# Changing an antibody Fv against hemagglutinin from Enterobacterales

Target sequence: MGEFFKQSGFGGQMKTNSQKTNQIFQGQSVYQAKGTVGDHIAKGDKYYLDGLHKDHIEVFDSKGKVKAVLNLDGSYNDSKTANAIKEGRRLPK

Starting design, with each chain numbered sequentially: VH: QVQLVQSGAEVKKPGSSVKVSCKASGYTFTNYHINWVRQAPGQGLEWMGRIDPGEGTTDYNGKFKGRVTITADKSTSTAYMELSSLRSEDTAVYYCARLSVRPPGGSYWGQGTLVTVSS VL: DIVMTQTPLSLPVTPGEPASISCRSSKSLLYREDENFLYWYLQKPGQSPQLLIYQASNRASGVPDRFSGSGSGTDFTLKISRVEAEDVGVYYCAQFLFEPGTFGGGTKVEIK

Computed backbone of the complex, before any changes:
């Protein structure tokens, strides 16, 4: 997450509009949006950088259900979002 | 503009295999599944499976019991569907399609490929 | 497998009059309490299918306002407020939330 947040563009927008939570998921810190970021992250949504390849952001609603999988530029990844929904991915609590 | 262009019609004998190609253009190939759907003459649509071209992972309709293999080549933005052990009831038009989960701009279908299985 | 049941199977219509098509899913297609993963396609004679409605109620790009979708959970409806000659074809509801993806049996709309 640190390197992602230092990038200009989407990563910088997420840094200014998010706060780190105490939660770790898949070896990655979970962040919570303080406001809307782009088209796919709303205030209160939680997200983390994919722990395996660190090339996607997994976004969850306040109830822990997957909402979207985004590329690092903030664009929507439709197939990875479909995969996440099919797998029933959840963020605990 | 998004396009999916398929290979041409084929006539096959029972017991053989067919491989249909689907060339994608006008979008980021690795952001979307390519789905395969077939339609027998006078019948409805039947989902066969899909591939995530970015990861190479596939999901299949179990009805086909391993007779279907779906692949993709990222370098050419082309997906393939191979159906083996062909039977006469496999005579159909085979479509590739982008069937998005949350399509802001819609889904897209290839023109279809008629595969005729006859003795 | 999720069964998608369409009614009617055949729908002869007079141009300018409304049409209504029902689709029932054997399992709820509602995700996150606010998204219904139900899609409507039209296959015009001699053509590939085209998307009309995504997520139950949203018109795809270029689809005229006379098409509208509604419903939630297991029961969904496609309406055409004033049928035109170009609307003839077979309408399919579909879901891809659960595997295998499934289509309804189709509703053939014809001008009588």
């Amino acid at each position: 997450m640190g390197e992602f947040f230092k990038q200009s563009g989407f990563g910088g927008q997420m840094k200014t509009n998010s706060q780190k939570t105490n939660q770790i998921f898949q070896g990655q810190s979970v962040y919570q949006a303080k406001g809307t970021v782009g088209d796919h992250i709303a205030k209160g949504d939680k997200y983390y950088l994919d722990g395996l390849h660190k090339d996607h952001i997994e976004v969850f609603d306040s109830k822990g259900k997957v909402k979207a999988v985004l590329n690092l530029d903030g664009s929507y990844n439709d197939s990875k979002t479909a995969n996440a929904i099919k797998e029933g991915r959840r963020l605990p609590k | 503009q998004v396009q999916l262009v398929q290979s041409g019609a084929e006539v096959k004998k029972p017991g053989s295999s067919v491989k249909v190609s689907c060339k994608a253009s006008g979008y980021t190939f690795t952001n979307y599944h390519i789905n395969w759907v077939r339609q027998a003459p006078g019948q409805g649509l039947e989902w066969m499976g899909r591939i995530d071209p970015g990861e190479g992972t596939t999901d299949y309709n179990g009805k086909f019991k391993g007779r279907v293999t779906i692949t993709a080549d990222k370098s050419t933005s082309t997906a393939y569907m191979e159906l083996s052990s062909l039977r006469s009831e496999d005579t159909a038009v085979y479509y590739c399609a982008r069937l998005s989960v949350r399509p802001p701009g819609g889904s897209y279908w290839g023109q279809g490929t008629l595969v005729t299985v006859s003795s | 497998d999720i069964v998608m049941t369409q009614t009617p199977l055949s729908l002869p219509v007079t141009p300018g009059e409304p049409a209504s098509i029902s689709c029932r899913s054997s399992k709820s297609l509602l995700y996150r309490e606010d998204e219904n993963f139900l899609y409507w396609y039209l296959q015009k004679p001699g053509q590939s299918p085209q998307l009309l409605i995504y997520q139950a109620s949203n018109r795809a790009s270029g689809v005229p306002d006379r098409f509208s979708g509604s419903g939630s959970g297991t029961d969904f409806t496609l309406k055409i407020s004033r049928v035109e000659a170009e609307d003839v074809g077979v309408y399919y509801c579909a879901q891809f939330l659960f595997e295998p993806g499934t289509f309804g049996g189709g509703t053939k709309v014809e001008i009588k």

All structures and binding effects here are computed predictions, and none has been measured.

## Step 1: heavy H33F

What happens when phenylalanine replaces this CDR-H1 histidine?

Result: The variant underperforms the incumbent, the starting design, in silico. Heavy H33 rests against target S79 and hydrogen-bonds to target N83. Phenylalanine keeps the packing but has no ring nitrogen for the bond. Heavy D52 also loses its bond to target N83, and heavy R102 loosens its hold on target Y76 and D78. These losses probably explain why the starting design stays ahead.

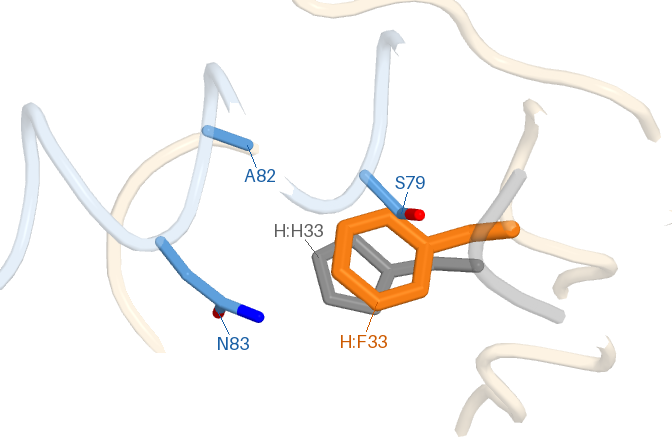
Heavy H33F is shown near target S79, A82 and N83, with the old side chain gray, the new one orange and the target blue. Throughout, dashed lines are the polar contacts of just the one model drawn; the discussion ignores those that don't recur across predictions.

## Step 2: heavy S100Y + light Y31L

How does the design fare with tyrosine added to CDR-H3 and leucine replacing tyrosine in CDR-L1?

Result: In silico, it underperforms by a wide margin and is dropped. In the incumbent, heavy S100 only grazes target D78, while light Y31 packs against target I85 and hydrogen-bonds to the backbone of target V66. Leucine has neither ring nor hydroxyl, a plausible cost. However, the variant cannot be placed reliably on the target, and either change could be responsible.

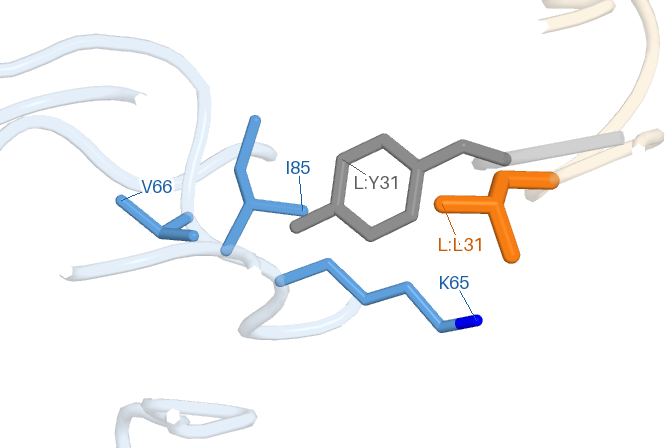
Light Y31L is overlaid on the incumbent's pose beside target K65, V66 and I85.

## Step 3: heavy V101S + light Y31F

What follows from putting serine in CDR-H3 and phenylalanine in CDR-L1?

Result: This pair also underperforms heavily in silico. Heavy V101 lies against target A82 and bonds through its backbone to target D78. Serine offers less nonpolar surface there, while light F31 lacks the hydroxyl of tyrosine. No dependable binding arrangement emerges to separate these effects, and the incumbent stands.

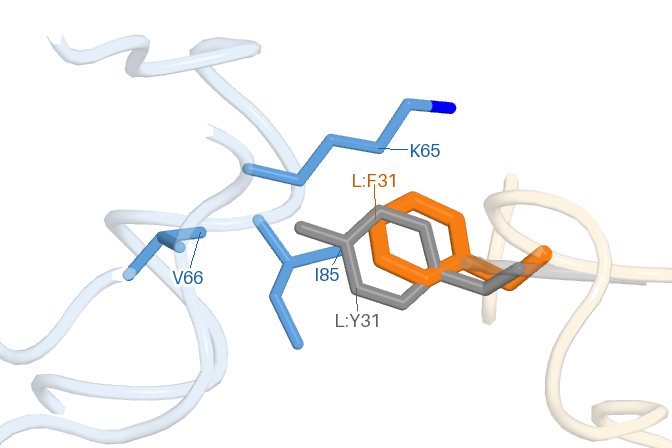
Light Y31F is superimposed on the incumbent's pose near target K65, V66 and I85.

## Step 4: light Y31K

What does lysine do at this CDR-L1 position?

Result: The change greatly underperforms in silico and is discarded. The model finds no convincing placement, so the new contacts are unknown. A flexible, charged chain is probably a poor substitute for a ring against target I85, and nearby target K65 may repel it. Since the change comes alone, this result can be traced to light position 31.

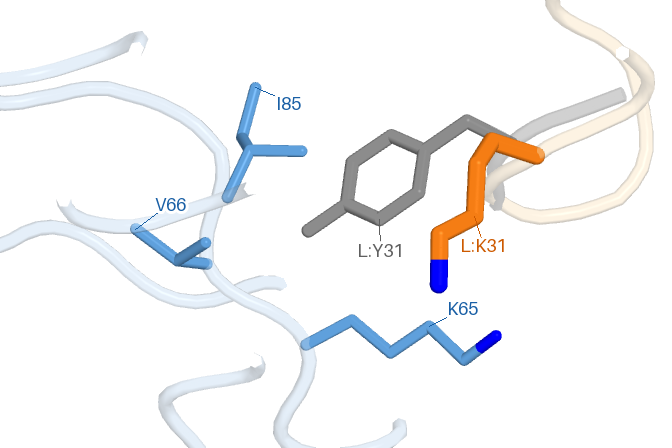
Light Y31K is laid over the incumbent's pose, with target K65, V66 and I85 drawn.

## Step 5: heavy V101T + heavy R102S

How do threonine and serine perform at these neighboring CDR-H3 positions?

Result: The incumbent stays, as the variant severely underperforms in silico. Heavy R102 packs against target Y76 and hydrogen-bonds to it and to the backbone of target K67, a reach that serine cannot match. Threonine keeps valine's shape but brings a hydroxyl toward nonpolar target A82. Either change might hurt, and the variant's pose is too uncertain to tell.

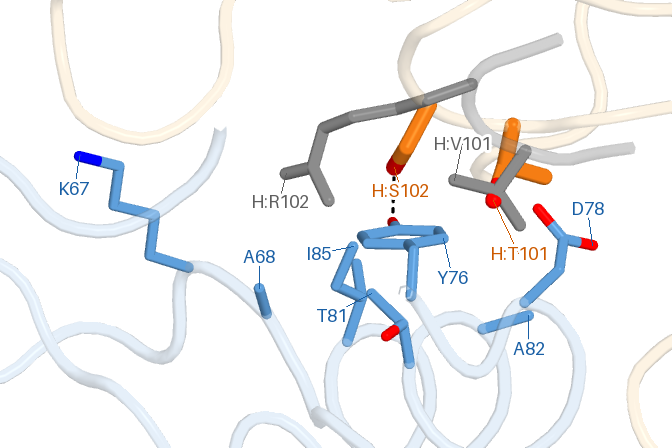
Heavy V101T + heavy R102S appear with target residues including K67, Y76, D78 and A82.

## Step 6: heavy L99F + light E99G

What is the effect of phenylalanine in CDR-H3 together with glycine in CDR-L3?

Result: The pair outperforms the starting design in silico and becomes the incumbent. Heavy L99 has no lasting target contact, and phenylalanine merely brushes target D78. Glycine gives up the packing and salt bridge of light E99 with target K86, while light L97 gains packing against target A82. The loops may settle more snugly against the target helix, but the contacts explain little, and neither change can take the credit alone.

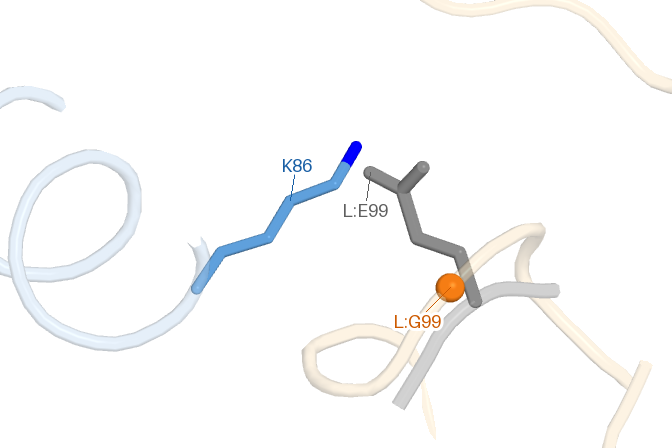
Light E99G is shown beside target K86.

## Step 7: heavy D52E + light Y31F

How does a longer acid in CDR-H2 combine with phenylalanine in CDR-L1?

Result: The variant ties with the incumbent in silico and is not kept. Heavy position 52 trades a hydrogen bond to target N83 for a salt bridge with target K80. Light F31 loses the bond to the target V66 backbone but packs against V66 and I85. The ring may therefore matter more than the hydroxyl, although the new salt bridge could be masking a cost.

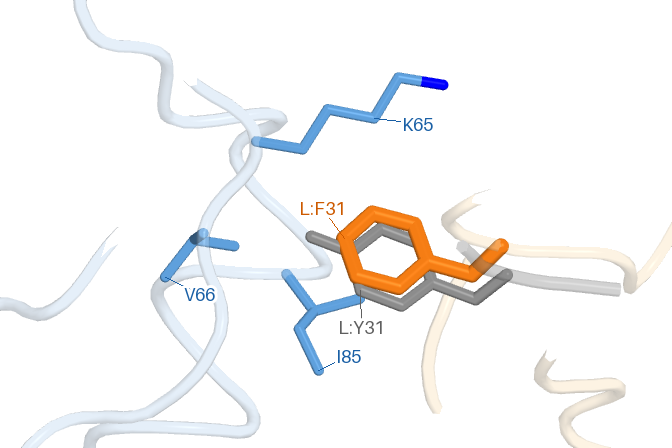
Light Y31F is drawn with target K65, V66 and I85.

## Step 8: heavy H33F

How does this CDR-H1 change fare alongside the changes from step 6?

Result: Once again it underperforms in silico and is set aside. The ring now packs against target A82 and N83 as well as S79, but histidine's hydrogen bond to N83 is gone. So are the bonds from heavy D52 to target N83 and from heavy R102 to target Y76. Extra packing apparently does not repay the polar losses.

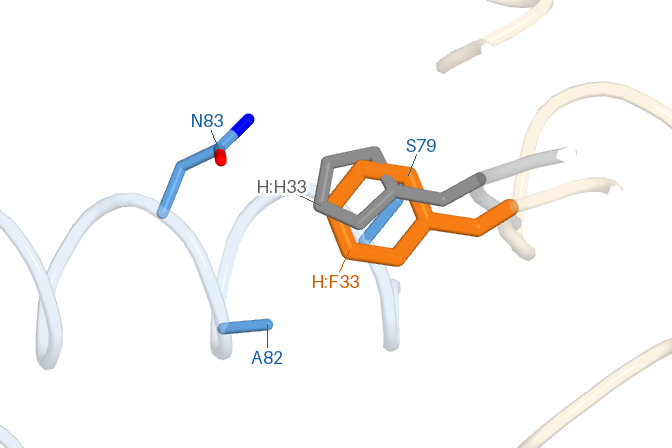
Heavy H33F appears next to target S79, A82 and N83.

## Step 9: light E33D

What happens when this CDR-L1 acid is shortened?

Result: In silico, the design holds level, and the incumbent remains. Aspartate preserves glutamate's salt bridge with target K63, and heavy V101 gains packing against target D78. Charge seems to count for more than length here, perhaps because a flexible lysine can meet either acid.

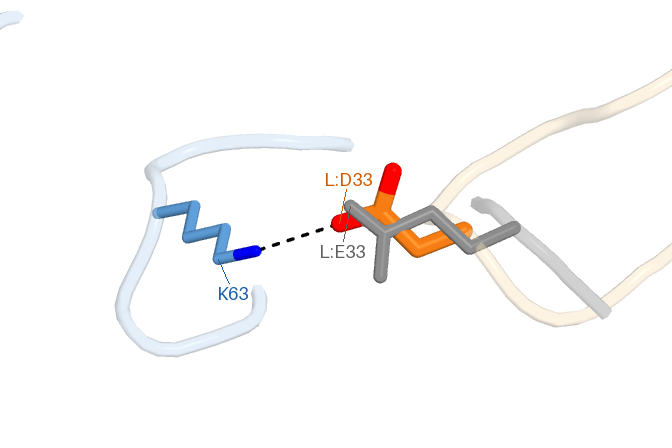
Light E33D is shown with target K63.

## Step 10: light R32G

What comes of replacing this CDR-L1 arginine with glycine?

Result: This variant outperforms the incumbent in silico and takes its place. Light R32 forms a salt bridge with target D61 but also lies against target K65 and K67, which share its positive charge. Glycine only skims target K65 and R90. Removing the arginine may ease repulsion and let the loop shift.

Light Y31 gains a hydrogen bond to the target R89 backbone, heavy R102 gains one to the target V66 backbone, and heavy V101 packs against target T81. The improvement comes even though heavy H33 and D52 stop bonding to target N83, and heavy R102 to target Y76.

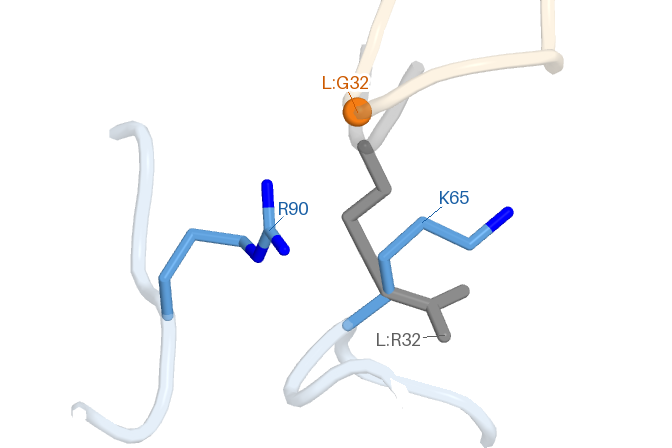
Light R32G is shown near target K65 and R90, with the earlier binder overlaid on the variant's pose.

## Step 11: heavy S100Y

What does this CDR-H3 tyrosine do without a partner change?

Result: It matches the incumbent in silico and is not adopted. Like serine, tyrosine only grazes target D78. Heavy H33 and D52 regain their bonds to target N83, while light Y31 loses its bond to target R89 and light E33 its salt bridge with target R90. This tolerance points toward light Y31L as the problem in step 2, though the background differs.

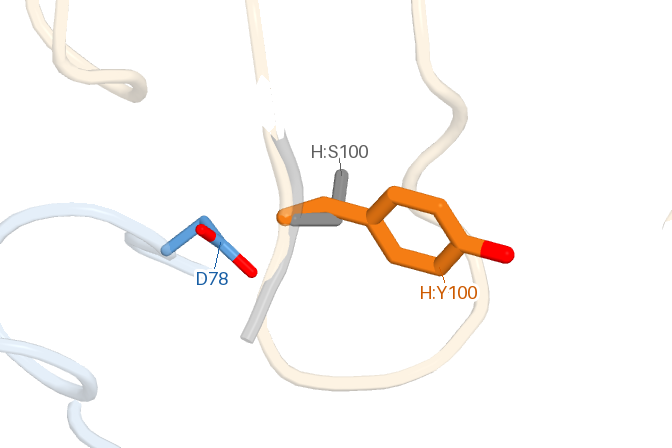
Heavy S100Y is drawn beside target D78.

## Step 12: heavy S100N

How does asparagine fare at the same position?

Result: The comparison is even in silico, so serine stays. Asparagine also makes only marginal contact with target D78. Heavy Y32 gains packing against target Y76, and heavy R102 gains backbone bonds to target Y76 and D78, while heavy V101 leaves target T81. Heavy position 100 probably accepts varied side chains because it engages the target so little.

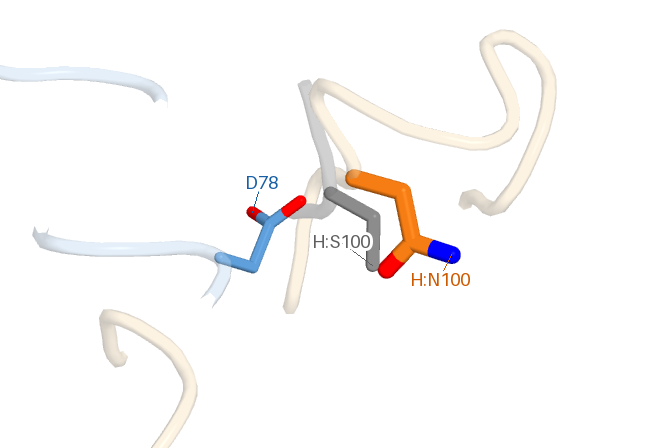
Heavy S100N appears near target D78.

## Step 13: light Y31K

How does this lysine behave with glycine next door at light position 32?

Result: It underperforms in silico, less sharply than in step 4, and is rejected. Light Y31 packs against target K65, I85 and R90 and bonds to the backbone of target V66 and R89. Lysine replaces all this with a hydrogen bond to the target K86 backbone. Heavy D59, light E33 and light D34 also lose their salt bridges. The ring appears to anchor CDR-L1 in a basic region ill suited to another positive charge.

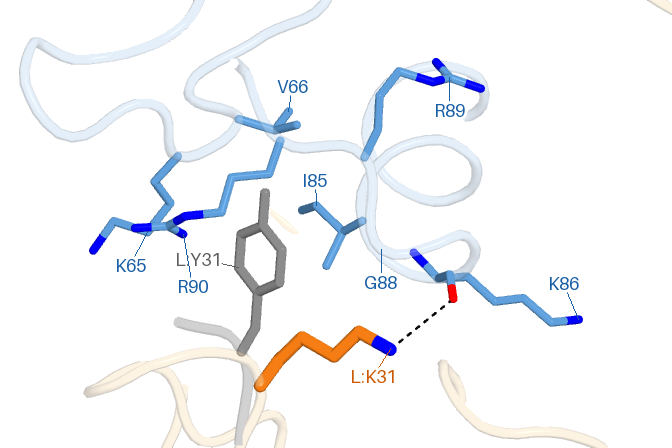
Light Y31K is shown among target residues including K65, V66, I85, K86, R89 and R90.

## Step 14: heavy T30N

What is the effect of asparagine at this CDR-H1 position?

Result: Performance in silico is essentially unchanged, and threonine is retained. Heavy T30 brushes target N77 and S79, and asparagine brushes only S79, suggesting a peripheral position. Elsewhere, heavy P103 gains packing against target Y76 and light Y31 against target G88, while heavy D59 loses its salt bridge with target K86.

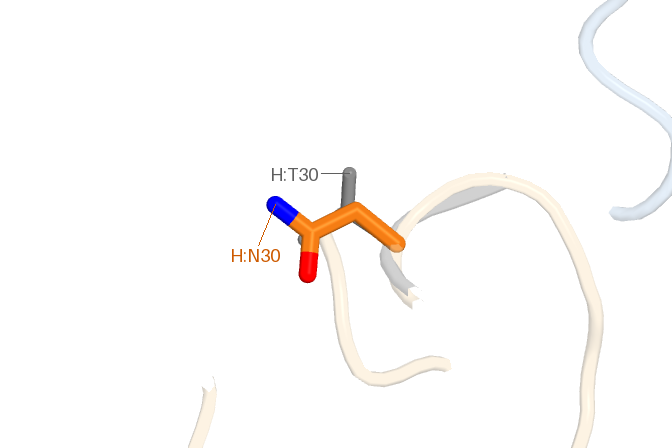
Heavy T30N is shown with no target residue close enough to draw.

## Step 15: heavy H33F + light P100L

What happens when the CDR-H1 phenylalanine is paired with leucine in CDR-L3?

Result: The pair runs level with the incumbent in silico and is not carried forward. Both rings at heavy position 33 pack against target S79, neither residue at light position 100 keeps steady target contact, and heavy D59 loses its salt bridge with target K86. Unlike in steps 1 and 8, the histidine has no bond to target N83 to lose. That may explain the tolerance, though leucine could also be compensating.

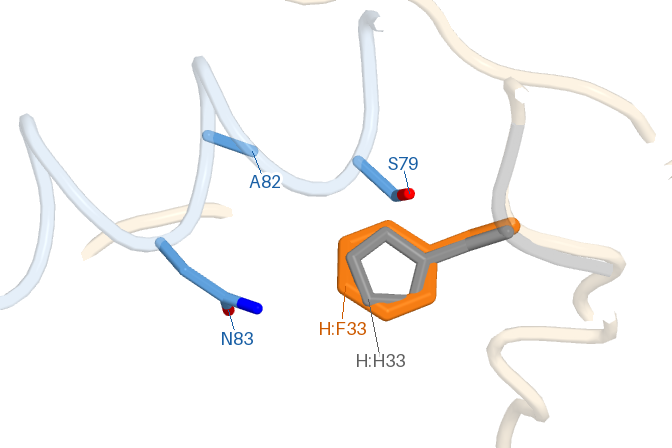
Heavy H33F is drawn near target S79, A82 and N83.

## What the predictions favor

The best design comes from step 10 and carries heavy L99F + light E99G + light R32G. It far outperforms the starting design in silico, with a confidently modelled interface.

Final sequence: VH: QVQLVQSGAEVKKPGSSVKVSCKASGYTFTNYHINWVRQAPGQGLEWMGRIDPGEGTTDYNGKFKGRVTITADKSTSTAYMELSSLRSEDTAVYYCARFSVRPPGGSYWGQGTLVTVSS VL: DIVMTQTPLSLPVTPGEPASISCRSSKSLLYGEDENFLYWYLQKPGQSPQLLIYQASNRASGVPDRFSGSGSGTDFTLKISRVEAEDVGVYYCAQFLFGPGTFGGGTKVEIK

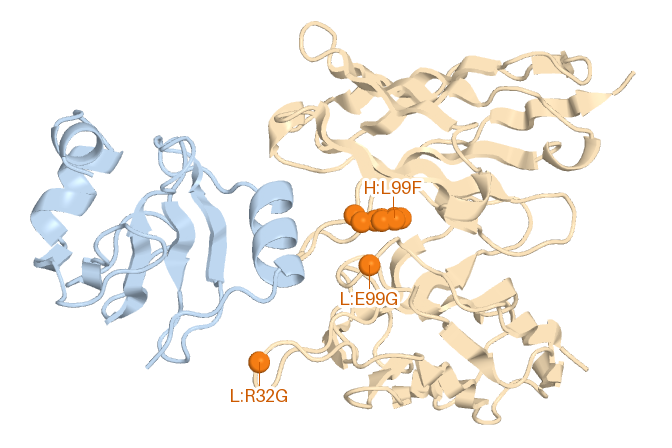
The whole final complex shows the target in pale blue, the binder in pale orange and the changed side chains as orange spheres.

The predictions favor nonpolar cover for the target helix around A82 and I85, supplied by heavy V101 and light F37, L97 and F98. They favor an aromatic ring at light position 31, where tyrosine also bonds to the target backbone. Heavy N31 and R102 provide further hydrogen bonds, although neither is tested alone. Histidine is the safer choice at heavy position 33, especially when it reaches target N83.

Acids suit the target's basic surface: light E33, D34 and E35 meet target R90, K63 and K65, while heavy E55 and D59 meet target K80 and K86. Not every salt bridge is needed, and glycine is preferred to arginine at light position 32. Heavy positions 30 and 100 tolerate the replacements tried. The predictions argue against positive charge at light positions 31 and 32, losing the ring at light 31, and swapping heavy V101 and R102 together for small polar residues.